The target was an ATP-binding protein from Pseudomonadota.

Target sequence: MNIQIADITLHIDESLDAENRARIETAIRAVDGVVSVHAQTDRPHLMIVGYNPEKTSSAAILEAATAQGIHAELIGL

Starting antibody Fv, numbered sequentially along each chain: VH: DVHLQESGPGLVKPSQSLSLTCYVTGYSITSDYAWTWIRQFPGNKLEWMGYIIDDGRTNYNPSLKNRISITRDTSKNQFFLKLNSVTAEDTASYYCAAKYYPKRPSKHYWGQGTTLTVSS VL: QIVLTQSPAIMSASPGEKVTLTCSASSTVSSSHLYWYQQKPGSSPKLWIYSASNLASGVPARFSGSGSGTSYSLTISSLEAEDGASYFCHQGNTNPPTFGGGTKLEIK

Computed backbone of the complex, before any changes:
Amino acid sequence: MNIQIADITLHIDESLDAENRARIETAIRAVDGVVSVHAQTDRPHLMIVGYNPEKTSSAAILEAATAQGIHAELIGL
Amino acid sequence: DVHLQESGPGLVKPSQSLSLTCYVTGYSITSDYAWTWIRQFPGNKLEWMGYIIDDGRTNYNPSLKNRISITRDTSKNQFFLKLNSVTAEDTASYYCAAKYYPKRPSKHYWGQGTTLTVSS
Amino acid sequence: QIVLTQSPAIMSASPGEKVTLTCSASSTVSSSHLYWYQQKPGSSPKLWIYSASNLASGVPARFSGSGSGTSYSLTISSLEAEDGASYFCHQGNTNPPTFGGGTKLEIK
Repeated sequence: MNIQIADITLHIDESLDAENRARIETAIRAVDGVVSVHAQTDRPHLMIVGYNPEKTSSAAILEAATAQGIHAELIGL
Repeated sequence: DVHLQESGPGLVKPSQSLSLTCYVTGYSITSDYAWTWIRQFPGNKLEWMGYIIDDGRTNYNPSLKNRISITRDTSKNQFFLKLNSVTAEDTASYYCAAKYYPKRPSKHYWGQGTTLTVSS
Repeated sequence: QIVLTQSPAIMSASPGEKVTLTCSASSTVSSSHLYWYQQKPGSSPKLWIYSASNLASGVPARFSGSGSGTSYSLTISSLEAEDGASYFCHQGNTNPPTFGGGTKLEIK
């Protein structure tokens, strides 16, 4: 059984401190099918999310972020 | 306003690679846009192909992932499409586009398109 | 991927008529990521409606958009000759982004 992992990048409008960033990352990681959440220190408004598209979608990942009360969008979609 | 212009129309033989250039003016290609390729087949069906963003990360349509490459040259303010192993099914009009991503309303700019024909 | 279905593929109407174009999605699309494009022959698509109901810059007020979930529509309250074009719905909710097959609106 081969699992293909998809990547998507979110842009978050707000400037998040470390506590709020960790909260958003935790919410995204809790989505069934998400395998990774990464942010680079030099790109604090971007989050790169790896996920199994057979289990979840970019829409569900976006909702997990915005449900935390921040404004976000999927890049390029 | 961002202005986008694709390279001219081309004829490519099956099994070769197509290469297209998007010339960008009005904004730097390092700006907060997704620098995007979209194609339109005969019969008008549109397909999103993928993008490259300011830090060089790409996102590709899964249907093309093994054949597509999107790159950029920031010194020339250009981005590029390469599609390998083309067949007649790749005959289409190819558009480059810029989609602003930090906030709404989204700003969407499209080039005028260039036709590519895959024929023996 | 999300399939967007637009029916009918071709529609004819006379100036002054009310026209409604539909877009049906195979699964839920957030209205904030539902778009409509207008394309005239020989031209690239132009953003017409964003976030399901907001008119893009320069779009006449006779246009409106509505819908949610899996059902969206574009309405022209009183058709003008210049409105003849193909109209595409587009979702940016789920990767890969997809387009409907379009409705070609022909003016009688």

All structures and binding effects described here were computed rather than measured, and may be mistaken.

The first variant combined heavy-chain Y51R with light-chain N93S and ranked lower than the starting design, the initial incumbent. Heavy-chain Tyr51, in CDR-H2, had rested against target Ile75 and Gly76 and hydrogen-bonded to the Ile75 backbone. Light-chain Asn93, in CDR-L3, had made backbone hydrogen bonds to target Ser58 and Ala59. The variant could not be placed reliably on the target, and neither mutation could be blamed individually.

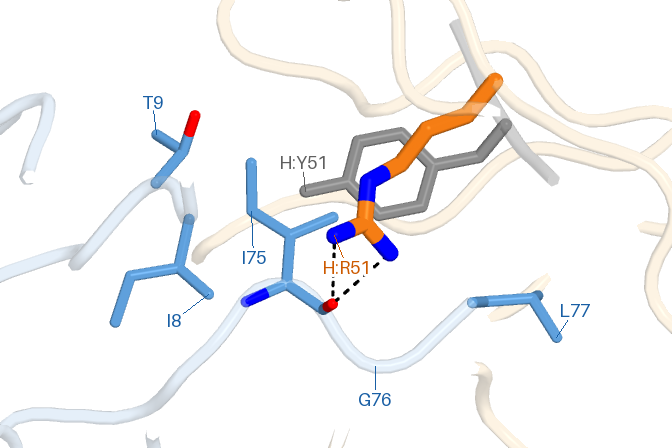
Heavy-chain Y51R near target Ile75 and Gly76, with the old side chain in gray, the new one in orange and target residues in blue. Here and below, any dashes link polar atoms that lie close in one sampled model; some don't hold up in repeat predictions, and the text doesn't count them.

Heavy-chain R57K with light-chain N95L left predicted affinity essentially unchanged. In CDR-H2, Lys57 kept the arginine's contact with target Ile48 but lost its hydrogen bond to Gln40. In CDR-L3, Leu95 reached target Ile8, giving up a contact with Leu77 and a backbone hydrogen bond to Ser58. Heavy-chain Asn59 gained a bond to the target's Asp7 backbone, so gains and losses may have cancelled.

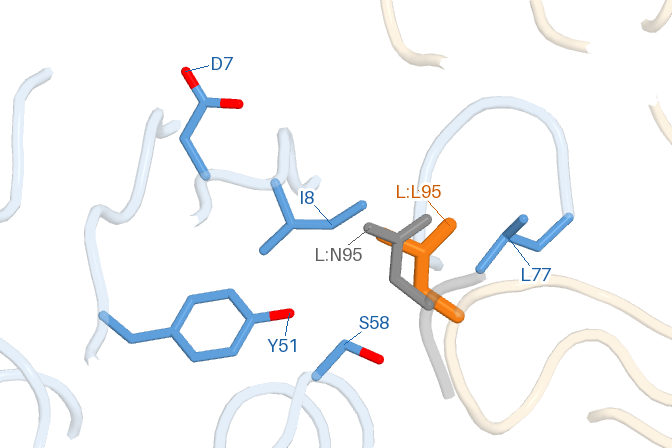
Light-chain N95L beside target Ile8, Ser58 and Leu77.

Predicted affinity decreased with heavy-chain A34Q, in CDR-H1. The alanine had only grazed target Ile75 and Gly76, and no dependable model of the new complex emerged. A longer, polar side chain may have found too little room there.

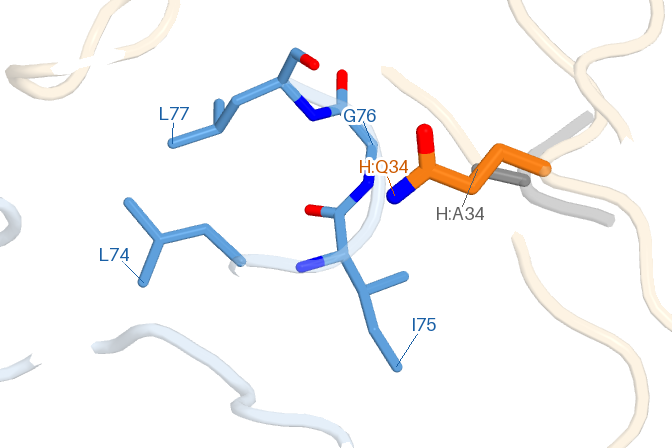
Heavy-chain A34Q, superimposed on the incumbent's pose, near target Ile75 and Gly76.

The heavy-chain Y101V variant ranked lower. In CDR-H3, the tyrosine had lain against target His11 and Ile75. Although the variant's binding mode was uncertain, a short, branched valine probably could not span both residues as the ring had.

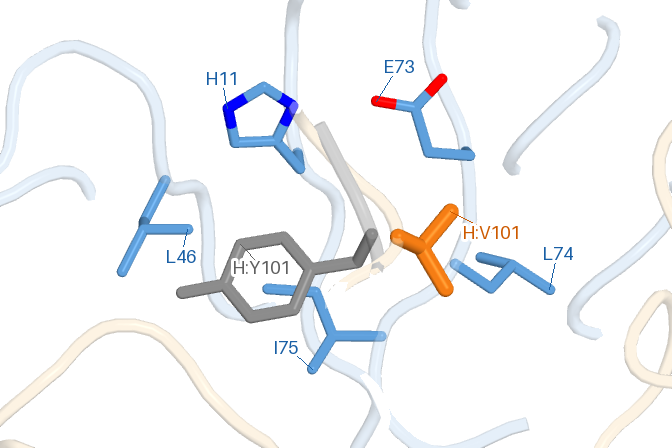
Heavy-chain Y101V near target His11 and Ile75.

Heavy-chain R104P/K107M, also in CDR-H3, decreased predicted affinity. Arg104 had merely brushed target Ala72 and Glu73, while Lys107 had made no consistent contact. These sparse interactions did not explain the result, and the variant's placement was unreliable. Proline may have distorted the loop, or removing two positive charges may have weakened attraction to the acidic target.

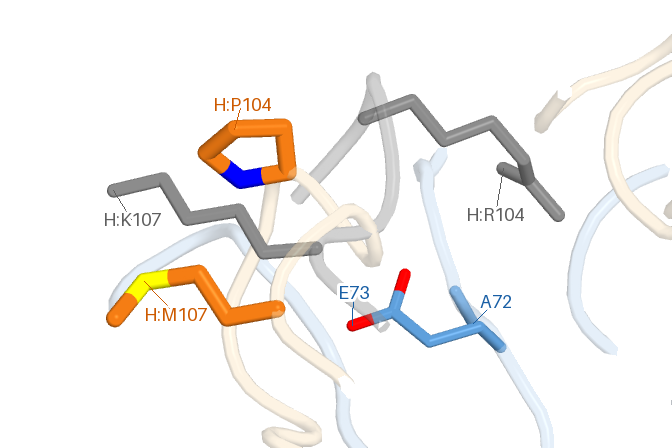
Heavy-chain R104P/K107M with target Ala72 and Glu73.

Heavy-chain R57Q/N59S, in CDR-H2, ranked about level with the incumbent. Gln57 stayed against target Ile48 but lacked the hydrogen bond to Gln40. Ser59 bonded to the backbone of target Asp7, whereas the asparagine had only skimmed Asp7 and Ile8. One polar contact thus appeared to replace another.

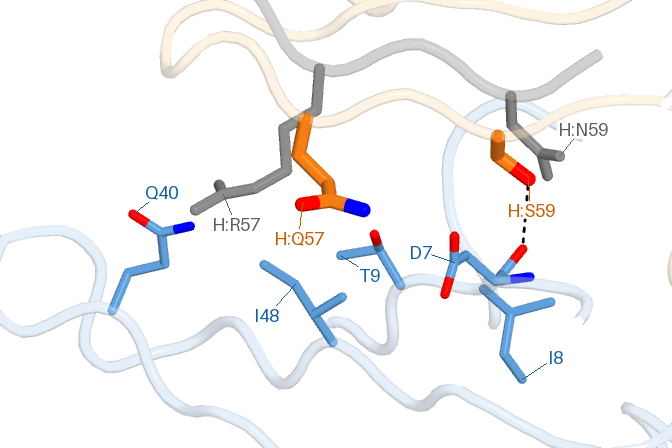
Heavy-chain R57Q/N59S near target Asp7, Gln40 and Ile48.

On its own, heavy-chain N59S ranked lower. The asparagine's faint contacts with target Asp7 and Ile8 offered little explanation, and the variant could not be positioned with confidence. The serine's hydrogen bond in the double mutant was therefore no evidence of an independent benefit.

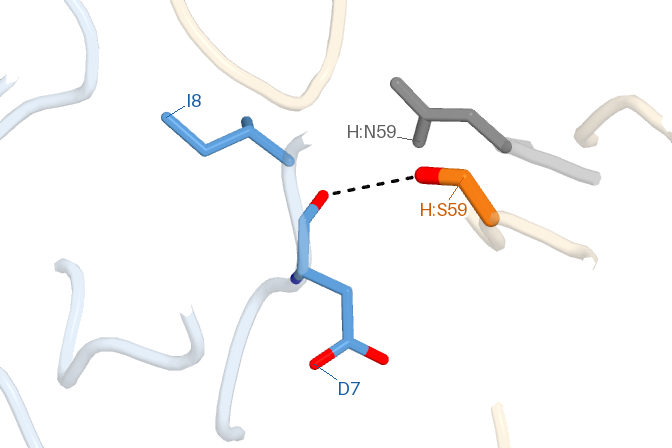
Heavy-chain N59S beside target Asp7 and Ile8.

Pairing heavy-chain I53F with light-chain N93D decreased predicted affinity. Ile53, in CDR-H2, had sat at the fringe of target Leu46 and Ile75, while Asn93 had bonded through its backbone to Ser58 and Ala59. With the new complex poorly defined, crowding by the phenylalanine and an unfavorable charge on the aspartate both remained possible causes.

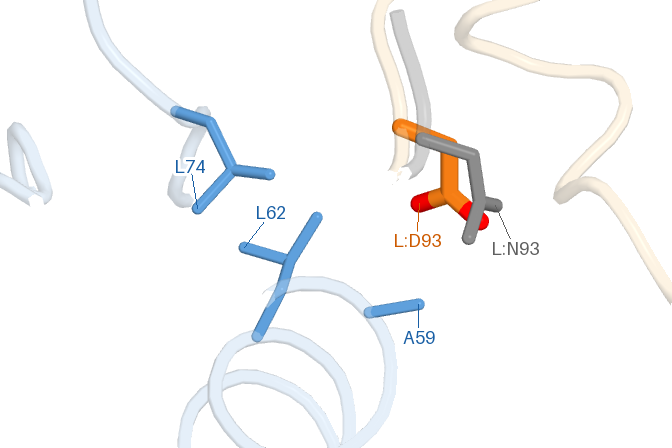
Light-chain N93D, superimposed on the incumbent's pose, near target Ala59, Leu62 and Leu74.

Heavy-chain Y101S ranked lower, again without a trustworthy binding mode. Serine, like tyrosine, offered a hydroxyl, but had no ring to cover target His11 and Ile75. Together with the valine result, this suggested that the position needed a broad side chain.

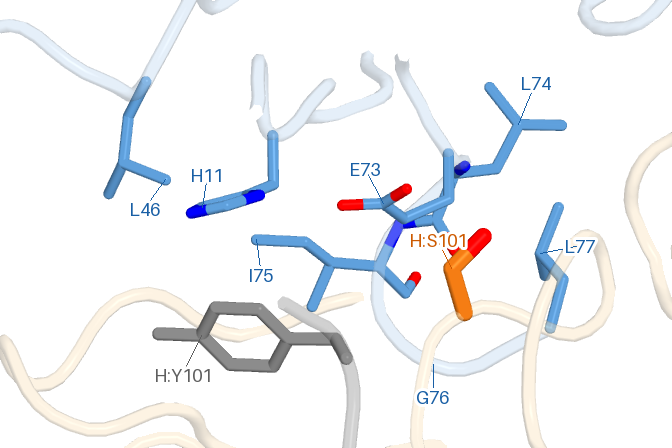
Heavy-chain Y101S, superimposed on the incumbent's pose, near target His11, Leu46 and Ile75.

With light-chain N95Y, predicted affinity increased greatly, and this variant became the incumbent. The tyrosine preserved the backbone hydrogen bond to target Ser58 and the contact with Leu77 while extending to Ala6 and Ile8. Its ring probably covered this nonpolar patch more fully than asparagine or leucine could. Elsewhere, heavy-chain Asn59 bonded to the target's Asp7 backbone and light-chain Asn93 settled against Ala59, although heavy-chain Tyr51 lost its bond to the Ile75 backbone.

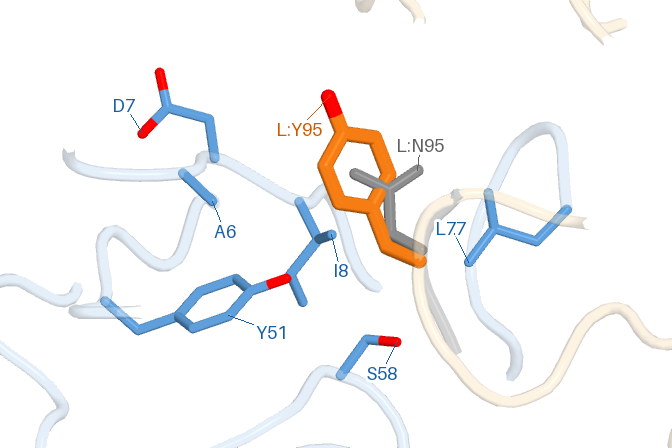
Light-chain N95Y among target Ala6, Ile8, Ser58 and Leu77.

Heavy-chain R57H with light-chain N93D ranked far below the new incumbent. His57 retained the contact with target Ile48, but Asp93 lost both backbone hydrogen bonds and the contact with Ala59, and only grazed Leu62 and Leu74. Light-chain Tyr95 also parted from target Ala6. A negative charge may have been unwelcome near these leucines and the target's Glu63, though the aspartate was never tested alone.

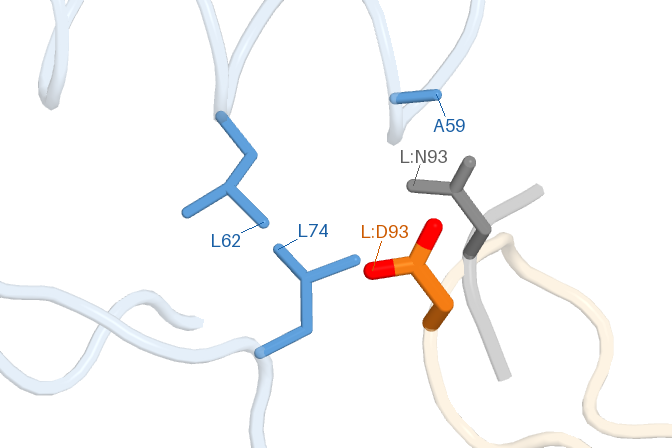
Light-chain N93D near target Ala59, Leu62 and Leu74.

Predicted affinity increased with heavy-chain D55Y and light-chain N93Y, and both were carried forward. In CDR-H2, Asp55 had scarcely reached target Gln40 and Arg43, whereas Tyr55 lay against Arg43 and Leu46. Light-chain Tyr93 kept the asparagine's interactions with target Ser58 and Ala59, adding a contact with Leu62 and a hydrogen bond to Glu63. Heavy-chain Arg57 also gained a salt bridge with target Asp7 and a hydrogen bond to Thr9. Both rings plausibly buried more surface, but their contributions could not be separated.

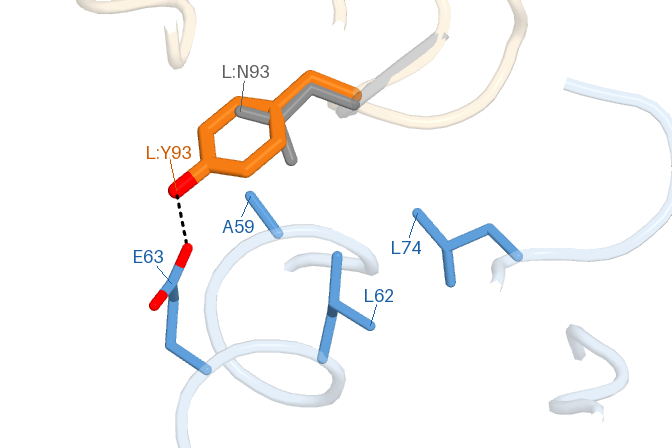
Light-chain N93Y beside target Ala59, Leu62 and Glu63.

Light-chain G92T, in CDR-L3, ranked higher and joined the incumbent. Glycine had made only marginal contact with target Leu74 and Leu77, whereas threonine sat against Leu77, probably filling a small gap. The heavy chain's contacts shifted as well. Framework Trp48 moved its hydrogen bond from the target's Gly76 backbone to that of Leu77, and Lys99 bonded to the Gly76 backbone instead. Tyr55 exchanged its Leu46 contact for a hydrogen bond to Asp42, and Arg57 lost its bond to Thr9.

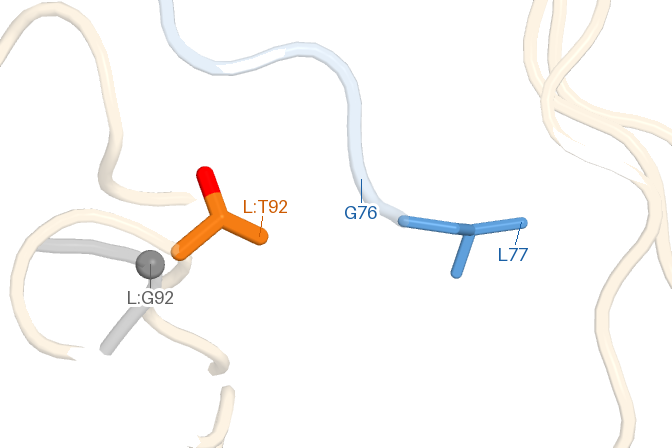
Light-chain G92T beside target Gly76 and Leu77.

Heavy-chain Y51F decreased predicted affinity sharply. Phenylalanine still rested against target Ile75 and Gly76, so the direct contacts did not explain the loss. Heavy-chain Asn59 gained a hydrogen bond to target Asp7, but heavy-chain Trp48 and Tyr55 lost theirs to Leu77 and Asp42, and light-chain His33 withdrew from Glu73. The missing hydroxyl may have helped to hold the surrounding interface in place.

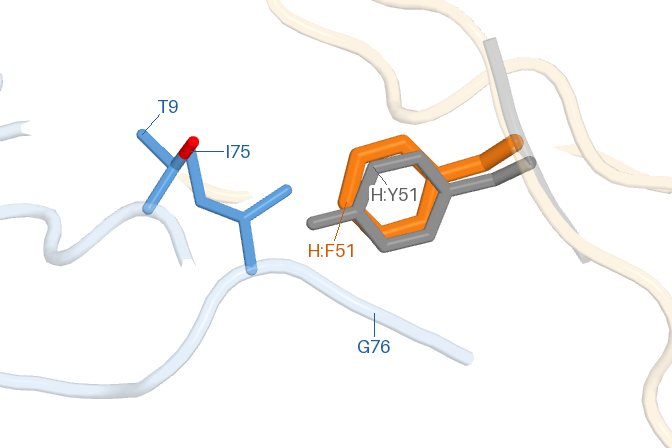
Heavy-chain Y51F near target Thr9, Ile75 and Gly76.

The heavy-chain Y51I/Y101M variant ranked much lower. Ile51 touched target Gly76 but no longer Ile75, while Met101 kept Ile75 but lost His11 and Leu46. Heavy-chain Ile53 also left Ile75, and the hydrogen bonds from heavy-chain Trp48 and Lys99 to the target backbone disappeared. New contacts from Trp48 and light-chain Pro97 to target Leu77 evidently did not compensate. Aliphatic side chains seemed poor substitutes for this pair of rings.

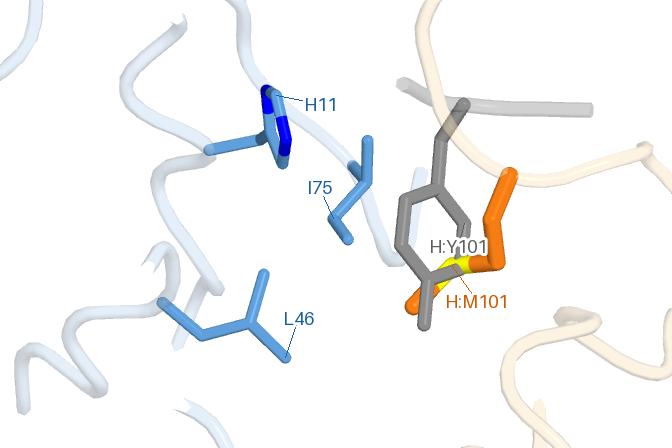
Heavy-chain Y101M near target His11, Leu46 and Ile75.

The best design overall carried heavy-chain D55Y and light-chain G92T/N93Y/N95Y. It ranked far higher than the starting design, and its interface was modelled with confidence.

Final sequence: VH: DVHLQESGPGLVKPSQSLSLTCYVTGYSITSDYAWTWIRQFPGNKLEWMGYIIDYGRTNYNPSLKNRISITRDTSKNQFFLKLNSVTAEDTASYYCAAKYYPKRPSKHYWGQGTTLTVSS VL: QIVLTQSPAIMSASPGEKVTLTCSASSTVSSSHLYWYQQKPGSSPKLWIYSASNLASGVPARFSGSGSGTSYSLTISSLEAEDGASYFCHQTYTYPPTFGGGTKLEIK

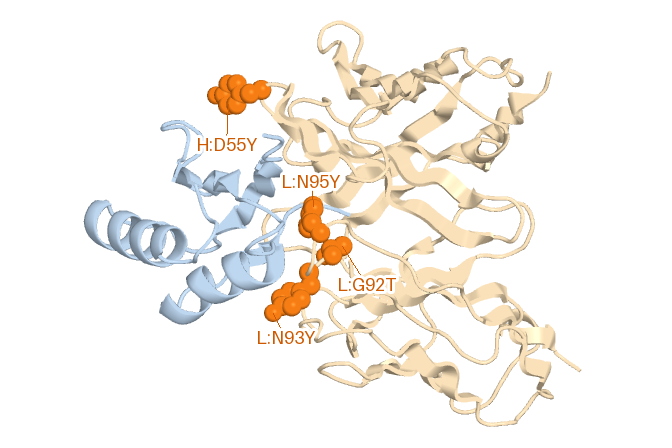
The final complex, with the target in pale blue, the binder in pale orange and side chains differing from the start as orange spheres.

The predictions favored a binder that enclosed the target's terminal Ile75, Gly76 and Leu77. Heavy-chain Tyr51 and Tyr101 covered Ile75, with Tyr101 extending to His11 and Leu46, while a compact threonine at light-chain position 92 fitted against Leu77. Heavy-chain Trp48 and Lys99 and light-chain His90 and Tyr95 supplied hydrogen bonds to the backbone of this segment.

Around that core, the models preferred tyrosines, which combine a broad ring with a polar tip. Light-chain Tyr95, the largest gain from a single mutation, finally lay against target Ile8, Ser58 and Leu74. Light-chain Tyr93 on the target's Ala59–Glu63 helix and heavy-chain Tyr55 beside Asp42 and Arg43 were favored as a pair. Complementary charges suited the edges, where heavy-chain Asp54 met target Arg43 and heavy-chain Arg57 met Asp7, although position 57 had tolerated lysine or glutamine in earlier double mutants.

The predictions disfavored replacing heavy-chain Tyr51, even with phenylalanine, shrinking heavy-chain Tyr101, or introducing heavy-chain A34Q or N59S alone. More tentatively, because these mutations came only in combinations, they argued against heavy-chain I53F or R104P/K107M, and against aspartate at light-chain position 93 or any change that broke its backbone hydrogen bonds to target Ser58 and Ala59.